# Designing a nanobody against endoribonuclease YbeY

The starting design is a nanobody whose three binding loops, CDR1 to CDR3, lie across strands, loops and a helix of its target, endoribonuclease YbeY from Candidatus Liptonbacteria.

Target: MVKIYSLEKKFVKFEKEAKKVVKDILDFLLVEKADLEVFFVSDQEIKKINWKYRKKEKPTNILSFSPPHDFPEHYLKENIGEVYLAPDFILKEGGSIKKLLAHGILHLLGFDHKKKEEAKKMEKKEEEIVVALGF

Starting nanobody: QVQLVETGGGLVQPGGSLKLSCAASGSVLRYYIMGWYRQAPGKQRELVATMLGTKPEISEDSVKGRFTISRDNAKNTVYLQMNSLKPEDTAVYYCNAEPISSTNLNYWGQGTQVTVSS

Backbone model:
């Protein structure tokens, strides 16, 4: 189940397209059962989350959180987590909400870019999604 | 408006376990950082754990490895599982809903007493 929420009224306009984009990404990746939530938030709101959970006192374009592997299984079996996006920050920097949704979903599915080899695999998968879906 | 009701406190022997519940009215869990705080007699209220979405954080070092925060969205409830309890954990435990947006209010429950004694 994919659910999209906006913390500010001005972001509601992104919800319909975002829901379609997320579903298209999951279908491309052959993910049949995934529960996730996407939140559109202000620059100030994402800065607060970034400080609280990443100890970085600045806005960012996207934050993604997946459930810990040691959570009780009965609560989180299909839940892959949540993604927070700051549309104002993204668009001011010339970024793409669709591309960042692909990036965030790959993180929720366990892709990593901390090591050079893993970063190349993730970048390749992101590009495959972008080409296939016309982002 | 948000209302928070804590349950699950009580008297327990050292080494025992308790599970606290914080039932929230409305759709608060989705838009708030949920938290557990505790206040021992004569001490300042201290943050124990928070949860945003599926992201937990145990903030108090002395409870890491013993306490776990979790949630049930269907019940609009946040839990604090407390294991290996010690007399030092004796306190009133409060649930808090801290809004992500600065324009909303913090909400607090009335608290539930946890007493760890022989």
């Amino acid at each position: 189940m994919v659910k999209i929420y906006s913390l500010e009224k001005k972001f509601v306009k992104f919800e319909k397209e975002a829901k379609k984009v997320v579903k298209d990404i999951l279908d491309f990746l052959l993910v049949e059962k995934a529960d996730l939530e996407v939140f559109f938030v202000s620059d100030q709101e994402i800065k607060k989350i970034n400080w609280k959970y990443r100890k970085k006192e600045k806005p960012t374009n996207i934050l993604s959180f997946s459930p810990p592997h040691d959570f009780p299984e009965h609560y989180l079996k299909e839940n892959i987590g949540e993604v927070y996006l700051a549309p104002d920050f993204i668009l001011k920097e010339g970024g793409s909400i669709k591309k960042l949704l692909a990036h965030g979903i790959l993180h929720l599915l366990g892709f990593d870019h901390k090591k050079k080899e893993e970063a190349k695999k993730m970048e390749k998968k992101e590009e495959e999604i972008v080409v296939a879906l016309g982002f | 408006q948000v209302q928070l009701v804590e349950t699950g406190g009580g008297l327990v022997q050292p080494g025992g376990s308790l599970k606290l519940s914080c039932a929230a009215s409305g759709s608060v869990l989705r838009y708030y950082i949920m938290g557990w705080y505790r206040q021992a007699p004569g001490k300042q209220r201290e943050l124990v754990a928070t949860m945003l979405g599926t992201k937990p954080e145990i903030s108090e070092d002395s409870v890491k490895g013993r306490f776990t925060i979790s949630r049930d969205n269907a019940k609009n409830t946040v839990y604090l599982q407390m294991n290996s309890l010690k007399p030092e954990d004796t306190a009133v435990y409060y649930c808090n809903a801290e809004p992500i947006s600065s324009t909303n209010l913090n909400y607090w429950g009335q608290g539930t007493q946890v007493t760890v004694s022989s």

Numbering is sequential along each chain, not by an antibody scheme. CDR1 meets the target's strand residues Tyr5 and Phe39, CDR2 reaches from Tyr53 to Glu82, and CDR3 rests on the helix around Lys48.

All structures and effects here come from computed predictions, with nothing measured. Each step alters the nanobody's running best.

## Step 1: Ile100Leu

Ile100 in CDR3 packs against the target's Leu7, Glu45 and Ile49. Is binding diminished in the Ile100Leu variant?

Prediction: No, it is about the same.

Leucine keeps the Leu7 and Ile49 contacts but loses Glu45. This greasy patch seems to accept either isomer. The running best stays.

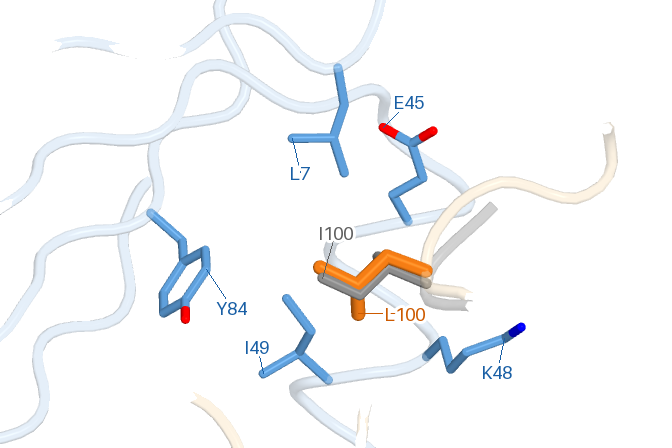
Ile100Leu near target Leu7, Glu45 and Ile49, with the old side chain gray, the new one orange and target residues blue. Only one of the repeated predictions is pictured each time, with dashes for its possible hydrogen bonds; the text follows the consensus of the predictions, so the two can differ.

## Step 2: Thr54Phe

Thr54 in CDR2 touches target Pro67 and hydrogen-bonds to Glu82 through both backbone and side chain. Can Thr54Phe out-bind the running best?

Prediction: No, it falls short.

The ring reaches target Phe71, Tyr75, Leu76 and Asn79, but only the backbone bond to Glu82 survives. Extra packing apparently cannot replace the hydroxyl.

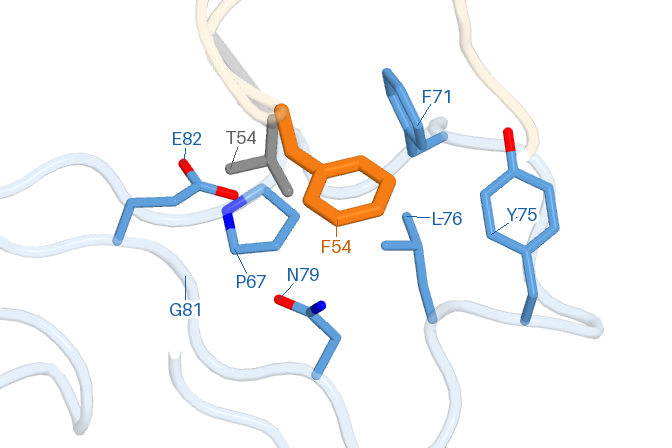
Thr54Phe among target Pro67, Phe71, Tyr75 and Glu82.

## Step 3: Arg30Leu

Arg30 in CDR1 hydrogen-bonds to target Tyr5 and lies against both it and Phe39. What does Arg30Leu do to the strength of the complex?

Prediction: It weakens it.

Leucine touches only Tyr5, probably lacking the reach and polar tip needed for the rest.

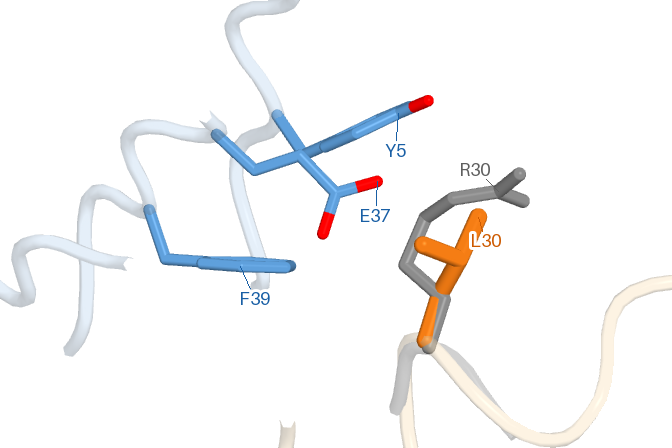
Arg30Leu beside target Tyr5, Glu37 and Phe39.

## Step 4: Glu57Ile

Glu57 in CDR2 forms a salt bridge with the target's Lys55. What's the verdict on Glu57Ile?

Prediction: Neutral, with binding essentially unchanged.

Isoleucine trades the bridge for contact with target Tyr53, suggesting the charge is dispensable. The starting design remains the running best.

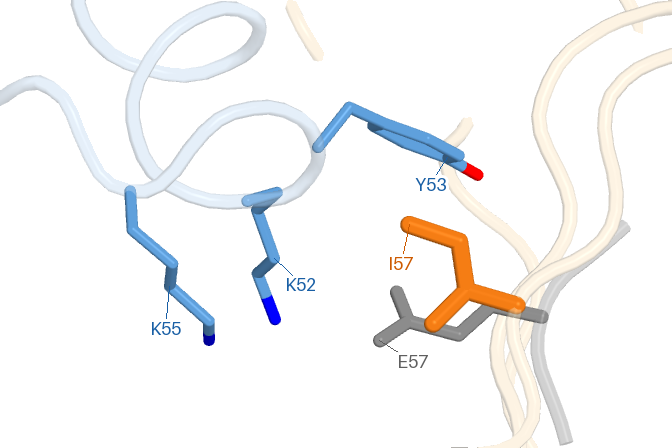
Glu57Ile near target Lys52, Tyr53 and Lys55.

## Step 5: Ile100Trp

CDR3's Ile100 still sits against target Leu7, Glu45 and Ile49. If the binder carried Ile100Trp, would binding get stronger?

Prediction: No, it would weaken sharply.

No reliable bound arrangement emerges. A site that tolerates leucine probably lacks room for tryptophan's double ring.

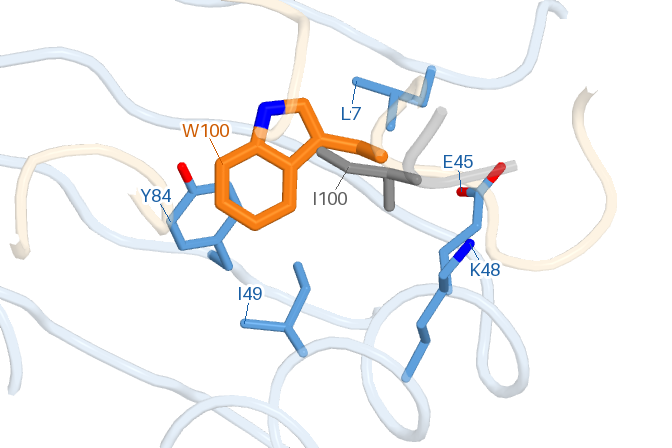
Ile100Trp overlaid on the earlier pose, with target Leu7, Glu45 and Ile49.

## Step 6: Ile33Asp, Thr54Gln and Glu98Ile

Ile33 in CDR1 touches target Lys52, Thr54 bonds to Glu82, and Glu98 in CDR3 forms salt bridges with Lys48 and Lys52. Suppose all three substitutions were present. Would this be a poorer binder?

Prediction: Yes, a much poorer one.

The model cannot place it with confidence. A hydrophobic contact, a hydroxyl and an acidic partner for the lysines disappear together, so no single cause can be assigned.

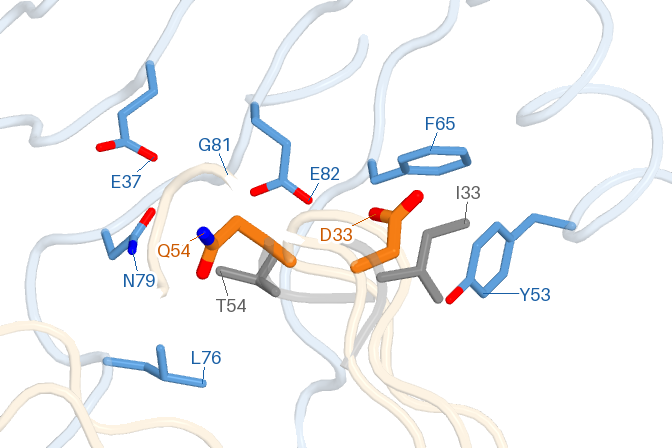
Thr54Gln and Ile33Asp overlaid on the earlier pose, with target Tyr53, Phe65 and Glu82.

## Step 7: Thr54Ile

Thr54 offers its hydroxyl to target Glu82 and packs beside Pro67. Is binding diminished in the Thr54Ile variant?

Prediction: Yes, it is diminished.

Isoleucine adds contacts with target Phe71 and Gly81 but loses the side-chain hydrogen bond. Since it branches like threonine, the missing hydroxyl is again the likely cause.

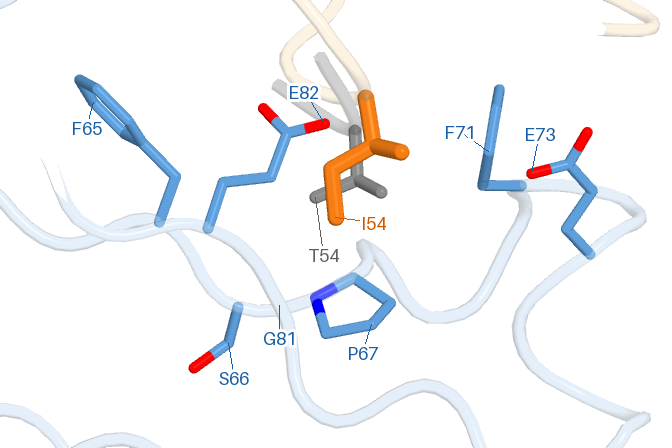
Thr54Ile among target Pro67, Phe71, Gly81 and Glu82.

## Step 8: Val28Ile, Tyr31Gly and Ile100Leu

In CDR1, Val28 makes no lasting target contact, while Tyr31 rests on target Tyr5 and Leu7. Ile100 meets Leu7, Glu45 and Ile49. Can this triple variant out-bind the running best?

Prediction: Yes, it can.

Ile28 stays clear of the target, Gly31 only grazes Leu7 and Phe39, and Leu100 keeps isoleucine's partners. These contacts do not explain the gain. Ile100Leu alone is neutral, which points to CDR1 or to the combination. All three carry forward.

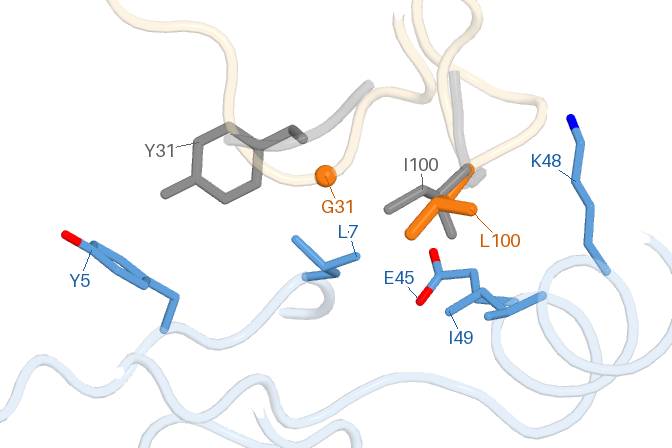
Ile100Leu and Tyr31Gly near target Tyr5, Leu7 and Ile49.

## Step 9: Leu52Lys

Leu52 in CDR2 nestles among target Ile49, Tyr53 and Tyr84, its backbone bonded to Tyr53. What does Leu52Lys do to the strength of the complex?

Prediction: It weakens it greatly.

No dependable pose is found. Burying a charge among these hydrophobic and aromatic groups is probably costly.

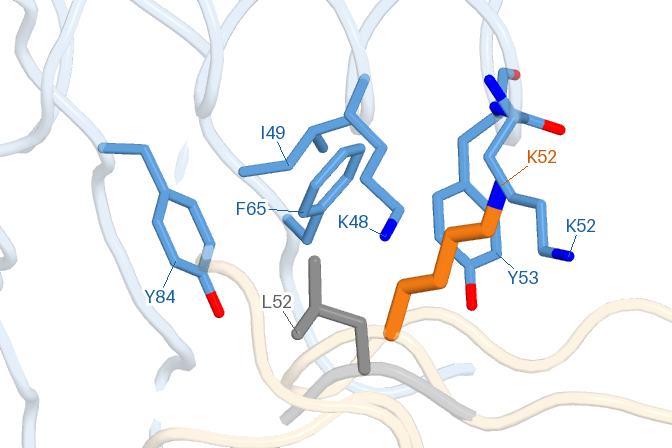
Leu52Lys overlaid on the earlier pose, with target Ile49, Tyr53 and Tyr84.

## Step 10: Leu52Ala, Thr54Trp and Glu98Tyr

Leu52 fills that same hollow, Thr54 bonds to target Glu82, and Glu98 pairs with target Lys48 and Lys52. What's the verdict on these substitutions together?

Prediction: Unfavorable, with far weaker binding.

The binder's placement becomes uncertain. Lost packing, lost polar bonds and added bulk could each contribute.

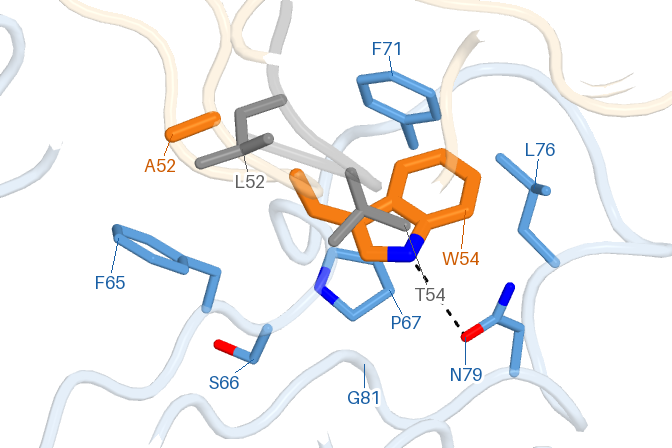
Thr54Trp and Leu52Ala near target Phe65, Pro67 and Phe71.

## Step 11: Ile33Phe

Ile33 in CDR1 touches only the target's Lys52. If the binder carried Ile33Phe, would binding get stronger?

Prediction: Yes, it would.

The ring spans target Lys52 and Tyr53. The binder's Lys55 and Leu100 gain backbone hydrogen bonds, while its Thr50 loses a bond to Tyr53 and Glu98 its bridge to Lys48. Broader coverage of the helix plausibly outweighs those losses. Phe33 joins the running best.

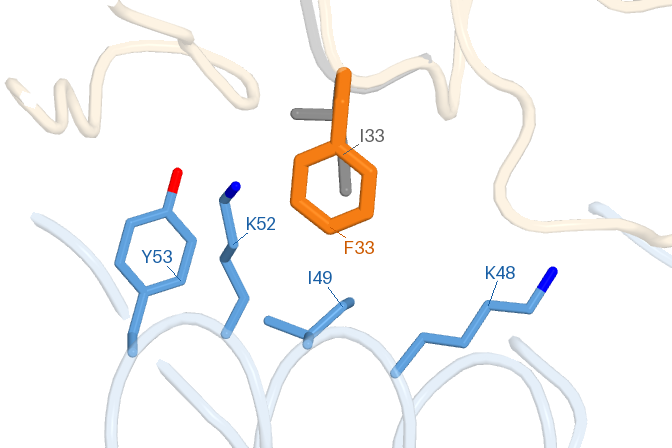
Ile33Phe beside target Lys48, Ile49, Lys52 and Tyr53.

## Step 12: Arg30Gly, Ser59Asn and Ser102Asp

Arg30 now bridges to target Glu37 as well as contacting Tyr5 and Phe39. Ser59 in CDR2 brushes target Lys52, and Ser102 in CDR3 has no regular partner. Suppose all three were substituted. Would this be a poorer binder?

Prediction: Yes, far poorer.

No convincing complex forms in the model. Losing arginine is the leading suspect, given step 3, though it is not isolated here.

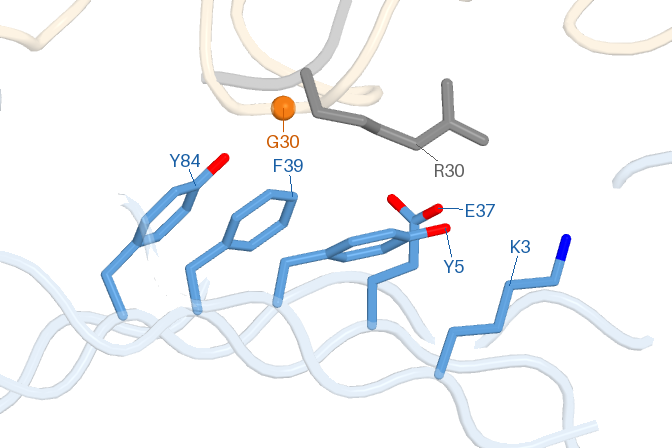
Arg30Gly overlaid on the earlier pose, with target Tyr5, Glu37 and Phe39.

## Step 13: Glu57Leu

In the running best, CDR2's Glu57 forms a salt bridge with target Lys52. Is binding diminished in the Glu57Leu variant?

Prediction: No, it is enhanced.

Leucine lies against target Lys52 and Tyr53, while the binder's Phe33 extends to Lys48 and Glu98 gains a bridge to Lys52. Isoleucine here only ties in step 4, so the gain may depend on leucine's shape or on the intervening substitutions. Leu57 carries forward.

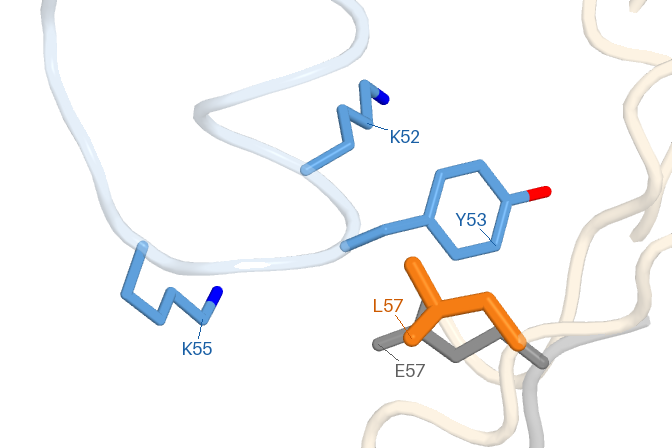
Glu57Leu near target Lys52, Tyr53 and Lys55.

## Step 14: Gly31Leu, Thr54Ser and Pro56Val

Gly31 skims target Leu7 and Phe39, Thr54 bonds to Glu82, and Pro56 in CDR2 rests on Pro68. Can this triple variant out-bind the running best?

Prediction: No, it falls far short.

Leu31 packs against Leu7 and Phe39, Ser54 keeps both hydrogen bonds but packs less, and Val56 loses Pro68. Removing proline may loosen CDR2, or leucine may strain CDR1, but the effects cannot be separated.

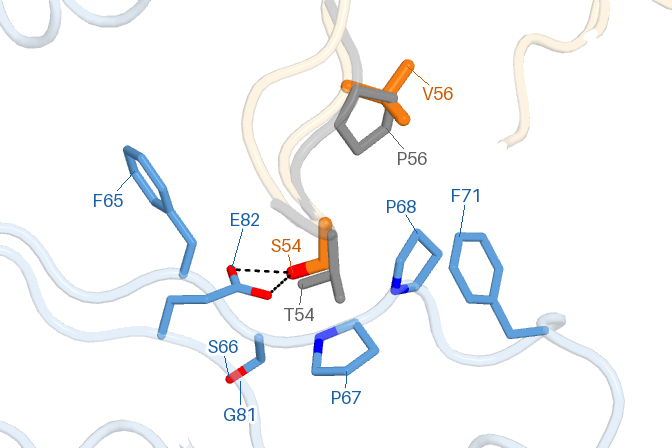
Thr54Ser and Pro56Val near target Pro67, Pro68 and Glu82.

## Step 15: Gly31Leu, Phe33Ile and Leu57Glu

Gly31 lies lightly on target Leu7 and Phe39, Phe33 covers Lys48, Ile49, Lys52 and Tyr53, and Leu57 shares the last two. What do these substitutions do to the strength of the complex?

Prediction: They weaken it greatly.

Leu31 makes only faint contact, Ile33 loses Ile49 and Tyr53, and Glu57 loses Lys52. Undoing the gains of steps 11 and 13 probably matters, and Leu31 may add to the loss.

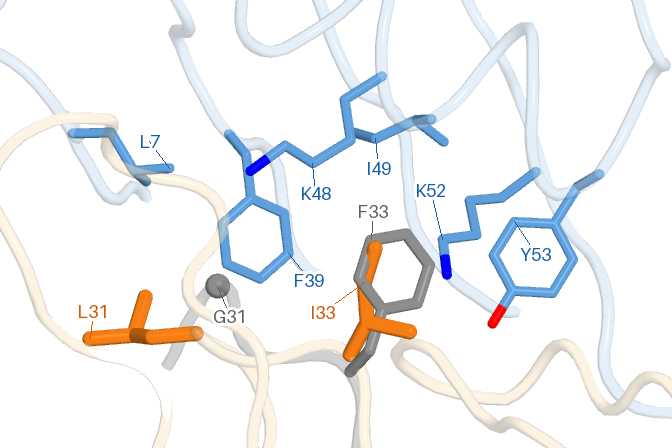
Phe33Ile and Gly31Leu near target Leu7, Phe39, Lys52 and Tyr53.

## What this target wants from a binder

The overall best comes from step 13 and carries Val28Ile, Tyr31Gly, Ile33Phe, Glu57Leu and Ile100Leu. It has a confidently modelled interface and is predicted to bind far better than the start.

Final nanobody: QVQLVETGGGLVQPGGSLKLSCAASGSILRGYFMGWYRQAPGKQRELVATMLGTKPLISEDSVKGRFTISRDNAKNTVYLQMNSLKPEDTAVYYCNAEPLSSTNLNYWGQGTQVTVSS

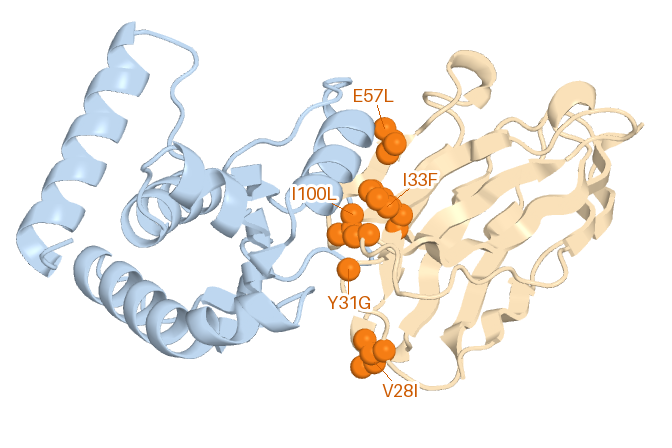
The final complex, with the target pale blue, the binder pale orange and side chains that differ from the start as orange spheres.

The predictions favor hydrophobic coverage of the target's helix from Lys48 to Tyr53: phenylalanine at binder position 33, leucine at 52 and 57, and leucine or isoleucine at 100. Around that patch, they favor Arg30 for target Tyr5 and Glu37, and Thr54 for target Glu82. Gly31, Pro56 and the lysine-pairing Glu98 also look worth keeping, though they change only in combinations.

They disfavor a positive charge at binder position 52, tryptophan's bulk at 100, and trading the polar side chains at 30 or 54 for hydrophobic ones, even where that adds contacts.